# Antibody replacements at the surface of a BMC domain protein

The target is a BMC domain-containing protein from Chloroflexota.

Target sequence: MKGEQIMARTVGIIESRSLVDLMEATDRASKSADVRFVRYERIGEGRVATVMEGDIANLQIALEAARNGHHENGISTRLLTNVDPGLLGVFGLPGGKPWRW

Starting antibody Fv, with heavy (H:) and light (L:) chains each numbered sequentially: VH: QVKLQQSGAEFVKAGASVKLSCKTSGYNFRYRKMHWVKQSPGQGLEWIGEIYPDDDKTNYNQKFKGKATLTVDKSSSTAYMHLNSLTSEDSAVYYCTSGLGFDFSWGQGTTVTVSS VL: DIELTQSPLSLPVSLGDQASISCTSSQSLVDDNGFNQLHWYLQKPGQSPKLLIYTASYRHSGVPDRFSGSGSGTDFTLKISRVEAADLGIYFCSQSLDKPRTFGGGTKLEIK

Computed backbone of the complex, before any changes:
């Protein structure tokens, strides 16, 4: 098992304009590596996102899996390290509010 | 625990073909790319290509197009590499790996020896 | 193709020495997230390569902290602060930014 400890808050984001495509990409990502699903979010303008956390290696594997396979509406991904504690709510992590709009 | 078990050594004549196997366990084979790497005498490493088991999509290093063909059997979690029209330049150790750069596991290698 | 040039090709050391290995890329290895897609492997005699450092500076699980990676863009360094017998072998850098994936030519760490 990998990802037992996160040295710094590292966040993976999967984005799509299709919830079905996002759910399929999230499923692939979760099955490809030891990462933790945090939440889905609506981010406005018809876009939806998945927030995940894990160590950097596992997140890179998972985000690659999200981009592969069924990319019908475009899947975009982002990996952020050293997430500022004041931004935890934006990403839906403990101690914050989900970001909206 | 991730394990990649490769098939045994191959001793073949020039002009022949060989099919190498890489049986995996301990991870979700369907959703991680499988890569193949050639290690030539003198220890150079060359990426041959990759296959995504979920949809069989492949990407090859141009140097190996026409030489190598990558396939998978999802039901047995096994990847294969077929090498055709073998020459002495194909004599090498061939590795499978479940990812490059972030890989936790390489196979033990399969030695292919091509005689004239 | 992205070319990786390692130096030195052979690095004789005494046990306990500090060792430093260079890898230079023909192109920047920084991806869209700002990560350097450069990785270091050790291949001991008779074994397959094993991951040491991923993403320029992150140690793989179980790798001692005497191994450190640094660098950004095109120039990367692997350092071993106190060489042990178990560290002997051939070190490769590799890049995962672009296809084909490529490797450096290797650096043999050996006893003087």
């Amino acid at each position: 098992m990998k990802g037992e400890q996160i040295m710094a808050r590292t966040v993976g984001i999967i984005e799509s304009r299709s919830l079905v495509d996002l759910m399929e990409a999230t499923d692939r990502a979760s099955k490809s590596a030891d990462v933790r699903f945090v939440r889905y979010e609506r981010i406005g303008e018809g876009r939806v996102a998945t927030v995940m956390e894990g160590d950097i290696a596992n997140l890179q594997i998972a985000l690659e899996a999200a981009r592969n396979g069924h990319h019908e509406n475009g899947i975009s991904t982002r990996l952020l390290t050293n997430v500022d504690p004041g931004l935890l709510g934006v990403f839906g992590l403990p101690g914050g509010k989900p970001w909206r709009w | 625990q991730v394990k990649l078990q490769q098939s045994g050594a191959e001793f073949v004549k020039a002009g022949a073909s060989v099919k190498l196997s890489c049986k995996t366990s301990g991870y979700n084979f369907r959703y991680r790319k499988m890569h193949w790497v050639k290690q030539s005498p003198g220890q150079g490493l060359e990426w041959i290509g990759e296959i995504y088991p979920d949809d069989d999509k492949t990407n090859y290093n141009q140097k190996f197009k026409g030489k190598a063909t990558l396939t998978v059997d999802k039901s047995s979690s096994t990847a294969y590499m077929h090498l055709n029209s073998l020459t002495s330049e194909d004599s090498a150790v061939y590795y499978c790996t479940s990812g490059l750069g972030f890989d936790f596991s390489w196979g033990q290698g399969t030695t292919v020896t091509v005689s004239s | 193709d992205i070319e990786l040039t390692q130096s030195p090709l052979s690095l004789p050391v005494s046990l306990g020495d500090q060792a430093s290995i260079s890898c230079t890329s023909s192109q920047s290895l920084v991806d869209d997230n700002g990560f350097n897609q450069l990785h270091w492997y050790l291949q001991k005699p008779g074994q397959s390569p094993k991951l040491l450092i991923y993403t320029a500076s992150y140690r793989h699980s179980g790798v001692p902290d005497r191994f450190s990676g640094s660098g950004s863009g095109t120039d990367f360094t692997l350092k071993i602060s106190r060489v042990e017998a178990a560290d002997l072998g051939i070190y490769f850098c590799s890049q995962s930014l672009d296809k084909p994936r490529t490797f450096g030519g290797g650096t043999k760490l050996e006893i003087k």

All structures and effects on binding described here come from a prediction model, not from laboratory measurement.

## CDR-H3 and the light-chain loops

Trial 1 makes two replacements, L to A at position H:100 in CDR-H3 and Q to L at position L:37 in CDR-L1. The pair is predicted to be neutral and is not kept. H:L100 has no stable partner, whereas the smaller alanine settles against target I61 and E64, and H:F104 gains contact with target A57. Leucine at L:37, however, cannot make the glutamine's hydrogen bond to target Q60. A gain and a loss may be cancelling out.

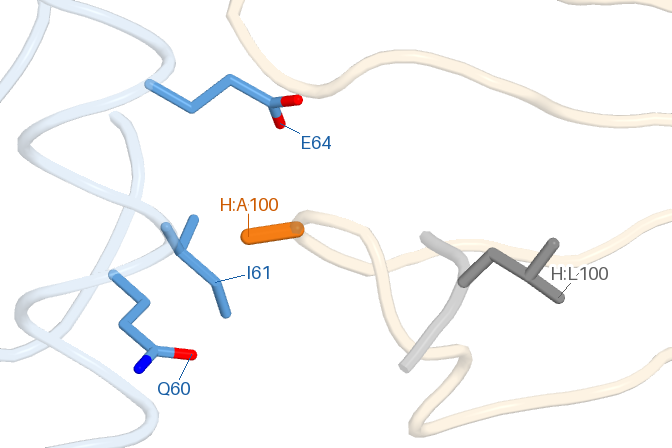
L to A at H:100 near target Q60, I61 and E64, with the old binder overlaid on the new pose, the old side chain gray, the new one orange and target residues blue. In every panel, a dashed line is a polar contact in that particular model; a bond that most other predictions lack is treated as absent in the text.

Trial 2 changes D to W at position L:32 and Q to T at position L:37, both in CDR-L1. Predicted affinity is far lower. In the starting design, L:D32 makes no lasting contact and L:Q37 hydrogen-bonds to target Q60. The variant cannot be placed reliably on the target, so its contacts are unknown. Threonine may be too short to reach Q60, or tryptophan too bulky for the loop.

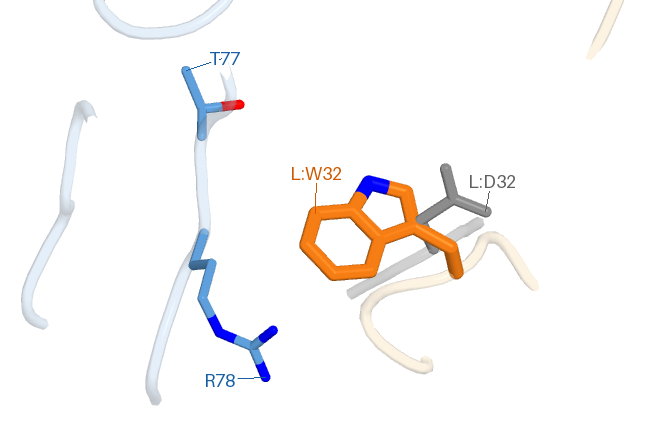
D to W at L:32, with target T77 and R78.

In trial 3, a single replacement, F to W at position L:35 in CDR-L1, gives a large predicted loss. L:F35 lies against a mostly nonpolar patch formed by target I56, L79 and T81. With tryptophan, the model finds no dependable binding arrangement, which suggests that the patch has no room for the larger ring system.

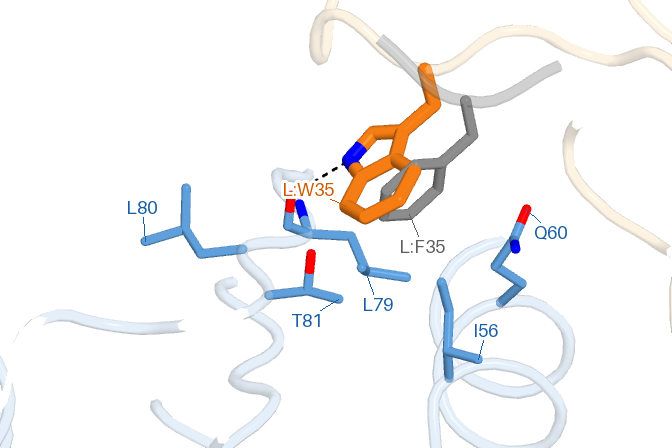
F to W at L:35, beside target I56, Q60, L79 and T81.

Trial 4 combines N to A at position L:33 in CDR-L1 with T to Y at position L:55 in CDR-L2, and is expected to reduce affinity sharply. L:N33 rests on target L79 and hydrogen-bonds to its backbone, while L:T55 hydrogen-bonds to target Q60. Alanine has no polar side chain, and tyrosine carries its hydroxyl much farther out than threonine. Either bond could therefore be lost, but the variant's placement is too uncertain to tell.

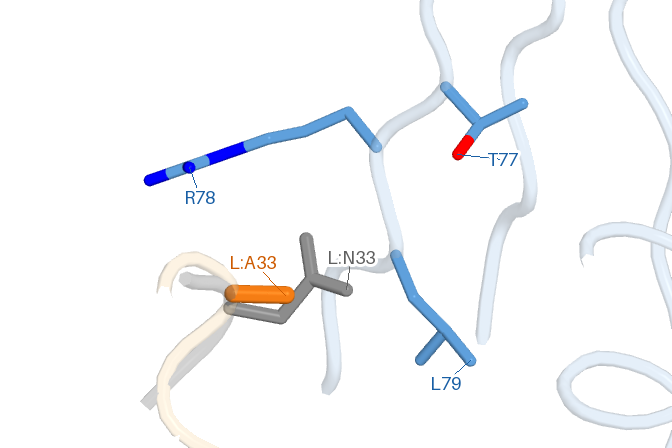
N to A at L:33 near target T77, R78 and L79, with the variant overlaid on the earlier design's pose.

## Heavy-chain residues near target I61 and N68

Trial 5 introduces Y to F at position H:52 in CDR-H2 and F to R at position H:104 in CDR-H3. The result is a predicted gain, and this becomes the best design so far. Without its hydroxyl, the H:52 ring still lies against target N68 and also reaches target R28. H:R104 keeps the contact with target I61, plausibly through its aliphatic stem, while adding a charged tip. This trial alone cannot divide the credit.

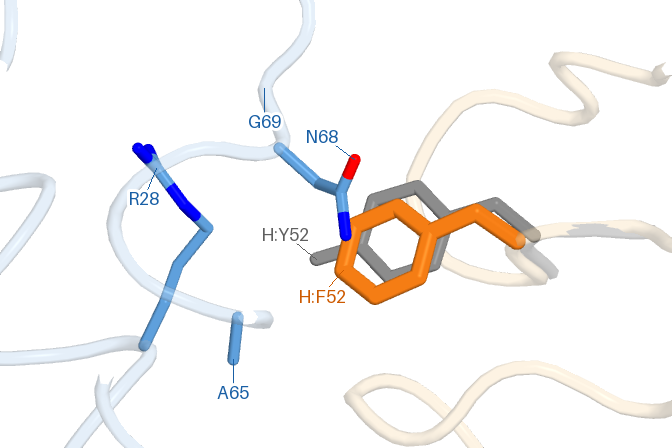
Y to F at H:52, among target R28, A65, N68 and G69.

## The target's I56 patch and the heavy-chain loops

Trial 6 builds on that design with F to S at position L:35 and Y to W at position L:58 in CDR-L2. Together they are predicted to destabilize the complex severely. Serine gives up the contacts with target I56, L79 and T81 and only grazes Q60. L:W58 still meets target I56, but L:Q37 and L:T55 lose their hydrogen bonds to target Q60. Nonpolar bulk at L:35 may help hold these polar neighbours in place, although the tryptophan could also be displacing them.

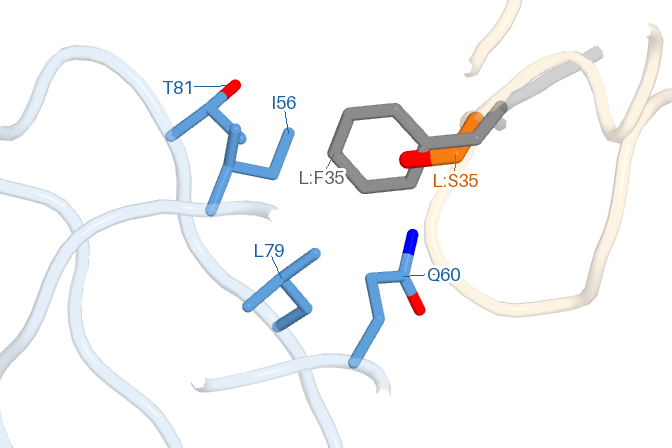
F to S at L:35, with target I56, Q60, L79 and T81.

Trial 7 pairs R to H at position H:32 in CDR-H1 with Y to H at position L:58, and is predicted to be strongly deleterious. In the best design so far, H:R32 lies against target I61 and hydrogen-bonds to the backbone of target S32, while L:Y58 covers target I56. The variant yields no trustworthy complex. Histidine may lack the reach of arginine at one site, or be too polar for the isoleucine at the other.

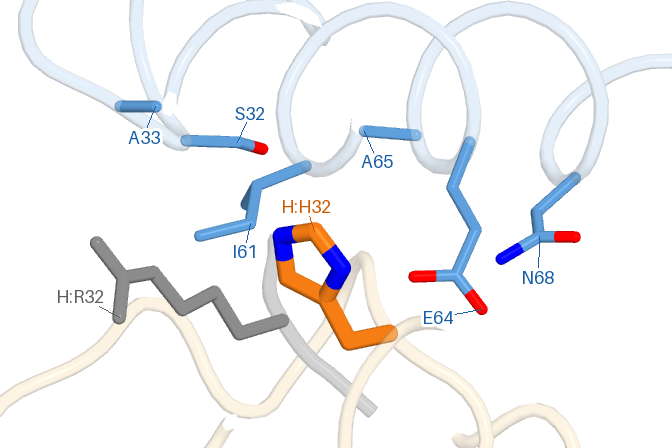
R to H at H:32, near target S32, A33, I61 and E64.

Trial 8 changes only F to L at position L:35. This is expected to enhance affinity, and it is carried forward. Leucine keeps the contacts with target I56 and L79 and lets go of T81. Given the result with tryptophan, the likely explanation is that a compact hydrophobic side chain fits this aliphatic patch better than a ring does, even though it touches less of the target.

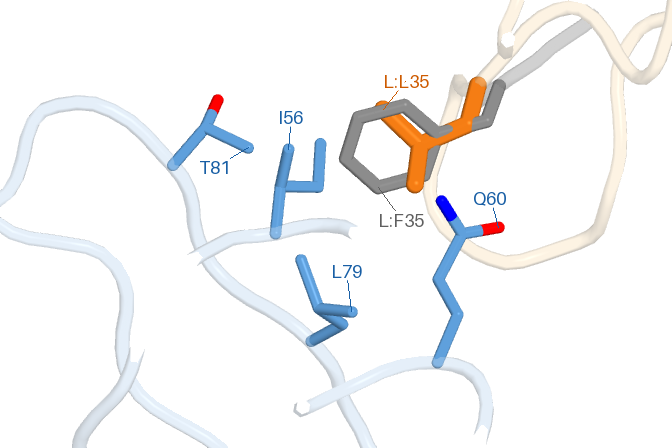
F to L at L:35, facing target I56, Q60, L79 and T81.

With K to T at position H:57 in CDR-H2, trial 9 leaves predicted affinity about the same. Neither side chain engages the target consistently, which probably explains why shortening it and removing its charge matters so little. H:K57 stays.

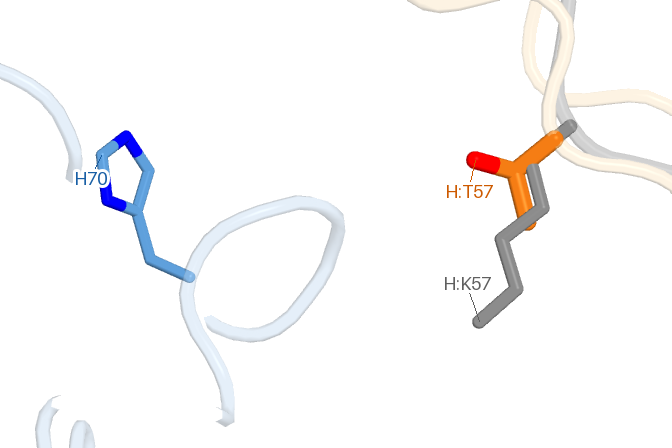
K to T at H:57, shown with target H70.

Trial 10 makes Y to P at position H:31 in CDR-H1 and Y to S at position L:58, for a large predicted loss. H:Y31 spans R28, K31 and S32 on a target helix, and proline retains only K31 and S32. Serine at L:58 scarcely reaches target I56. L:L35 also loses I56, and the hydrogen bond from L:T55 to target Q60 disappears. A new bond from H:N28 to the backbone of target K31 apparently cannot make up for removing both rings.

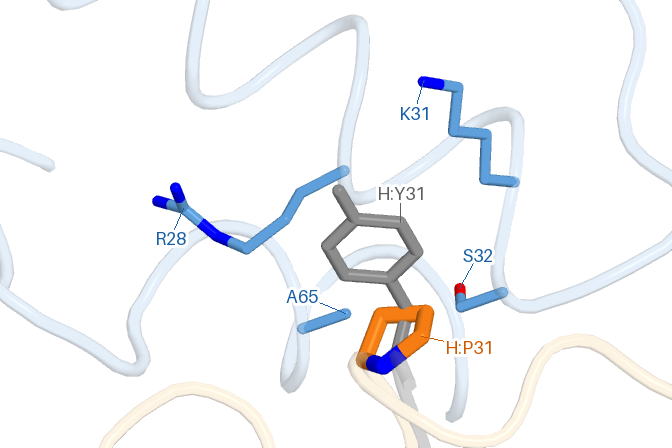
Y to P at H:31, alongside target R28, K31, S32 and A65.

Trial 11 combines L to A at position H:100 with Y to F at position L:58. Predicted affinity is higher, and both replacements join the best design so far. As in trial 1, alanine meets target I61 and E64 where leucine has no regular contact, perhaps because it lets the loop approach the helix. L:F58 stays on target I56, a nonpolar partner that needs no hydroxyl. Elsewhere, H:D55 gains a hydrogen bond to the backbone of target G69, and H:F102 leaves target I61. Neither replacement is tested alone, so the credit belongs to the pair.

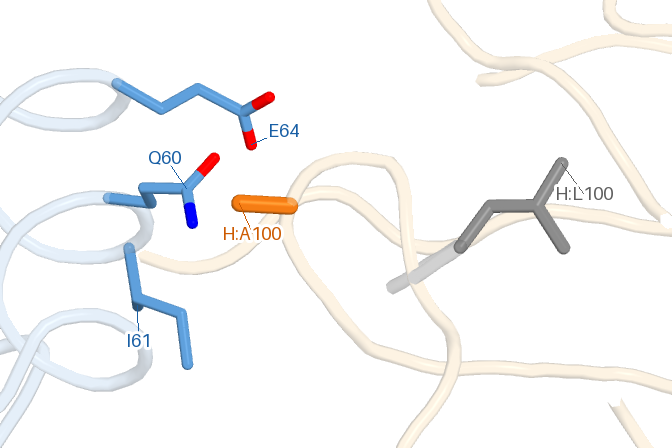
L to A at H:100 beside target Q60, I61 and E64, with the old binder superimposed on the new pose.

## Around target N68, R78 and K31

Trial 12 changes F to Y at position H:52, restoring the starting residue, and is predicted to be deleterious. Either ring touches target N68. With tyrosine, however, H:D55 loses its bond to target G69, H:Y31 leaves target S32 and H:K33 leaves target E64, although L:D32 gains a backbone hydrogen bond to target R78. The hydroxyl may shift how the heavy chain sits. This isolates a predicted preference for H:F52, which is retained.

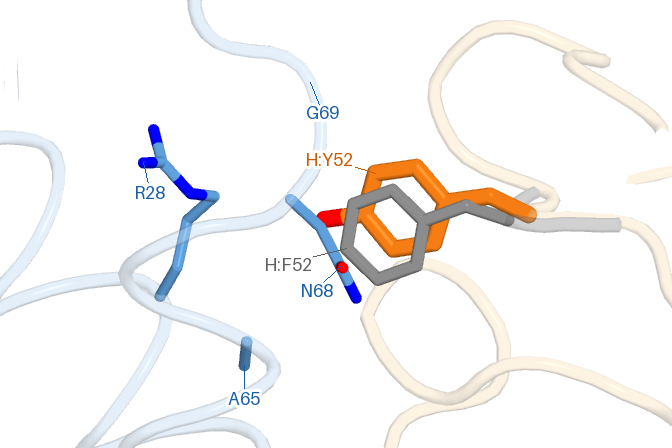
F to Y at H:52, with target R28, A65, N68 and G69.

In trial 13, D to Q at position L:32 is predicted to be neutral. Aspartate only brushes target R78, and glutamine makes similarly faint contact with target T77. The negative charge seems to contribute little despite the nearby arginine, and the replacement is not adopted.

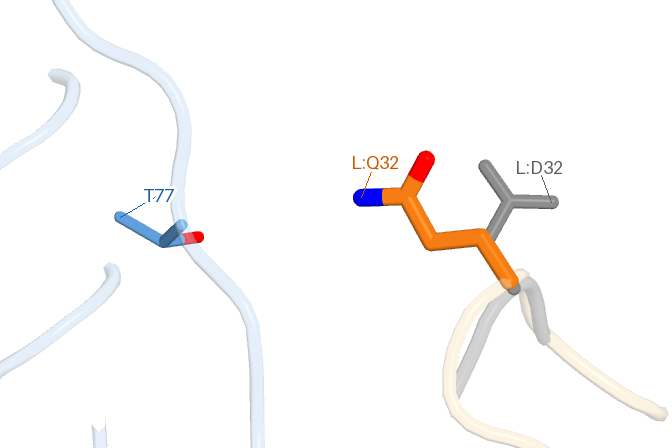
D to Q at L:32, next to target T77.

Trial 14 introduces D to E at position H:55 in CDR-H2 and N to E at position L:33. These are expected to reduce affinity greatly. Both original residues hydrogen-bond to the target backbone, H:D55 at G69 and L:N33 at L79, and the variant has no reliably modelled position. Such bonds depend on precise distance, so the extra methylene could disturb either site. At L:33, glutamate also replaces a hydrogen-bond donor with a negative charge.

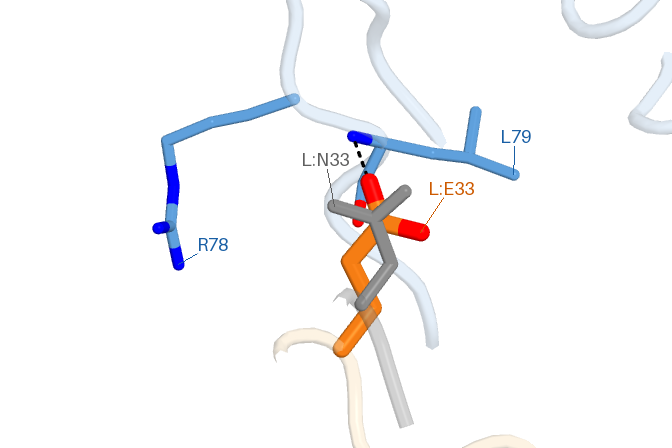
N to E at L:33, beside target R78 and L79.

Trial 15 changes D to T at position H:55 and Y to I at position L:54, a framework site. The pair is predicted to destabilize the complex. Threonine touches target G69 and H70 but lacks the aspartate's backbone hydrogen bond. Isoleucine keeps the tyrosine's contact with target A57 but not with I56. H:F102 regains target I61, while L:T55 loses its bond to target Q60. Lost hydrogen bonding, reduced cover of I56 or both could account for the result.

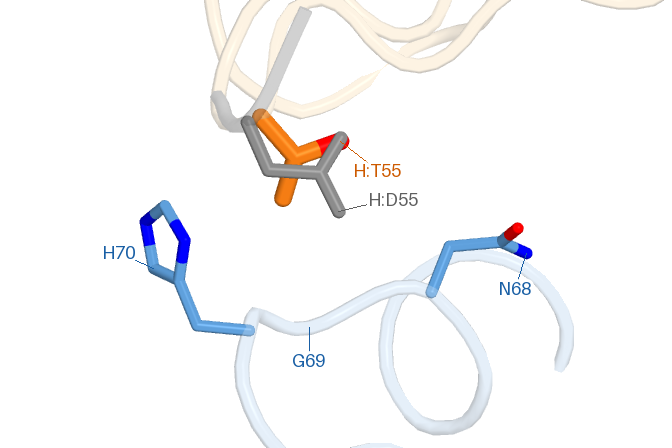
D to T at H:55, near target N68, G69 and H70.

Trial 16 makes one replacement, Y to Q at position H:31, and predicted affinity is much lower. Glutamine touches the same target residues as tyrosine, R28, K31 and S32, and L:D32 even gains a backbone hydrogen bond to target R78. The contacts do not explain the loss. Possibly a broad, rigid ring covers this helix more effectively than a flexible amide side chain.

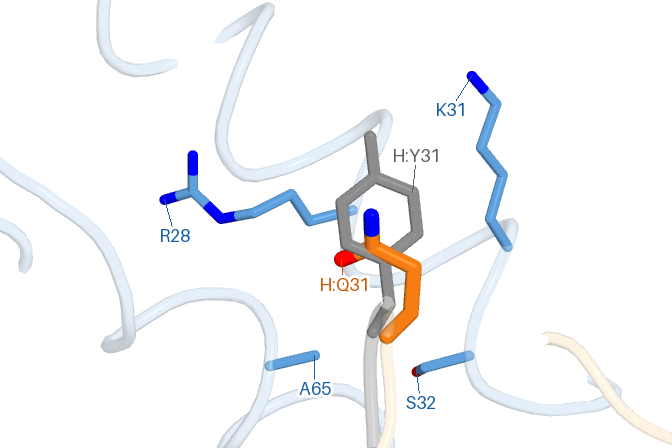
Y to Q at H:31, with target R28, K31, S32 and A65.

## The whole interface

The best design overall comes from trial 11 and shows a large predicted gain over the start. It carries Y to F at H:52, L to A at H:100, F to R at H:104, F to L at L:35 and Y to F at L:58, and its interface is modelled with confidence.

Final design: VH: QVKLQQSGAEFVKAGASVKLSCKTSGYNFRYRKMHWVKQSPGQGLEWIGEIFPDDDKTNYNQKFKGKATLTVDKSSSTAYMHLNSLTSEDSAVYYCTSGAGFDRSWGQGTTVTVSS VL: DIELTQSPLSLPVSLGDQASISCTSSQSLVDDNGLNQLHWYLQKPGQSPKLLIYTASFRHSGVPDRFSGSGSGTDFTLKISRVEAADLGIYFCSQSLDKPRTFGGGTKLEIK

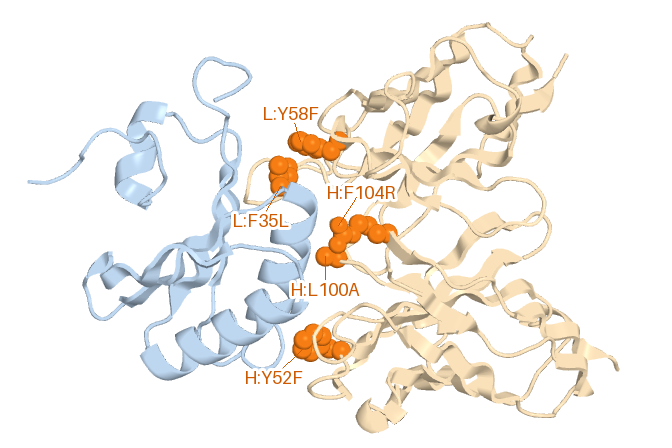
The final complex, with the target pale blue, the binder pale orange and side chains that differ from the start as orange spheres.

The clearest predicted preferences come from single replacements. They favor leucine over phenylalanine, and especially over tryptophan, at L:35 against target L79. They also favor phenylalanine over tyrosine at H:52 beside target N68, and tyrosine over glutamine at H:31 across target R28, K31 and S32.

Paired replacements give less certain guidance. The predictions favor covering target I56 with L:F58 and L:Y54, and placing a small residue at H:100 against target I61 and E64. They are compatible with arginine at H:104, which hydrogen-bonds to target N58 in the final model. They also favor keeping the polar residues that reach the target backbone, H:R32 at S32, H:D55 at G69 and L:N33 at L79, along with the bonds from L:T55 and probably L:Q37 to target Q60.

H:57 and L:32 appear to tolerate modest polar replacements. Elsewhere, the predictions argue against crowding or emptying the hydrophobic site at L:35, removing the rings at H:31 and L:58, and changing the length of side chains that already hydrogen-bond to the target backbone.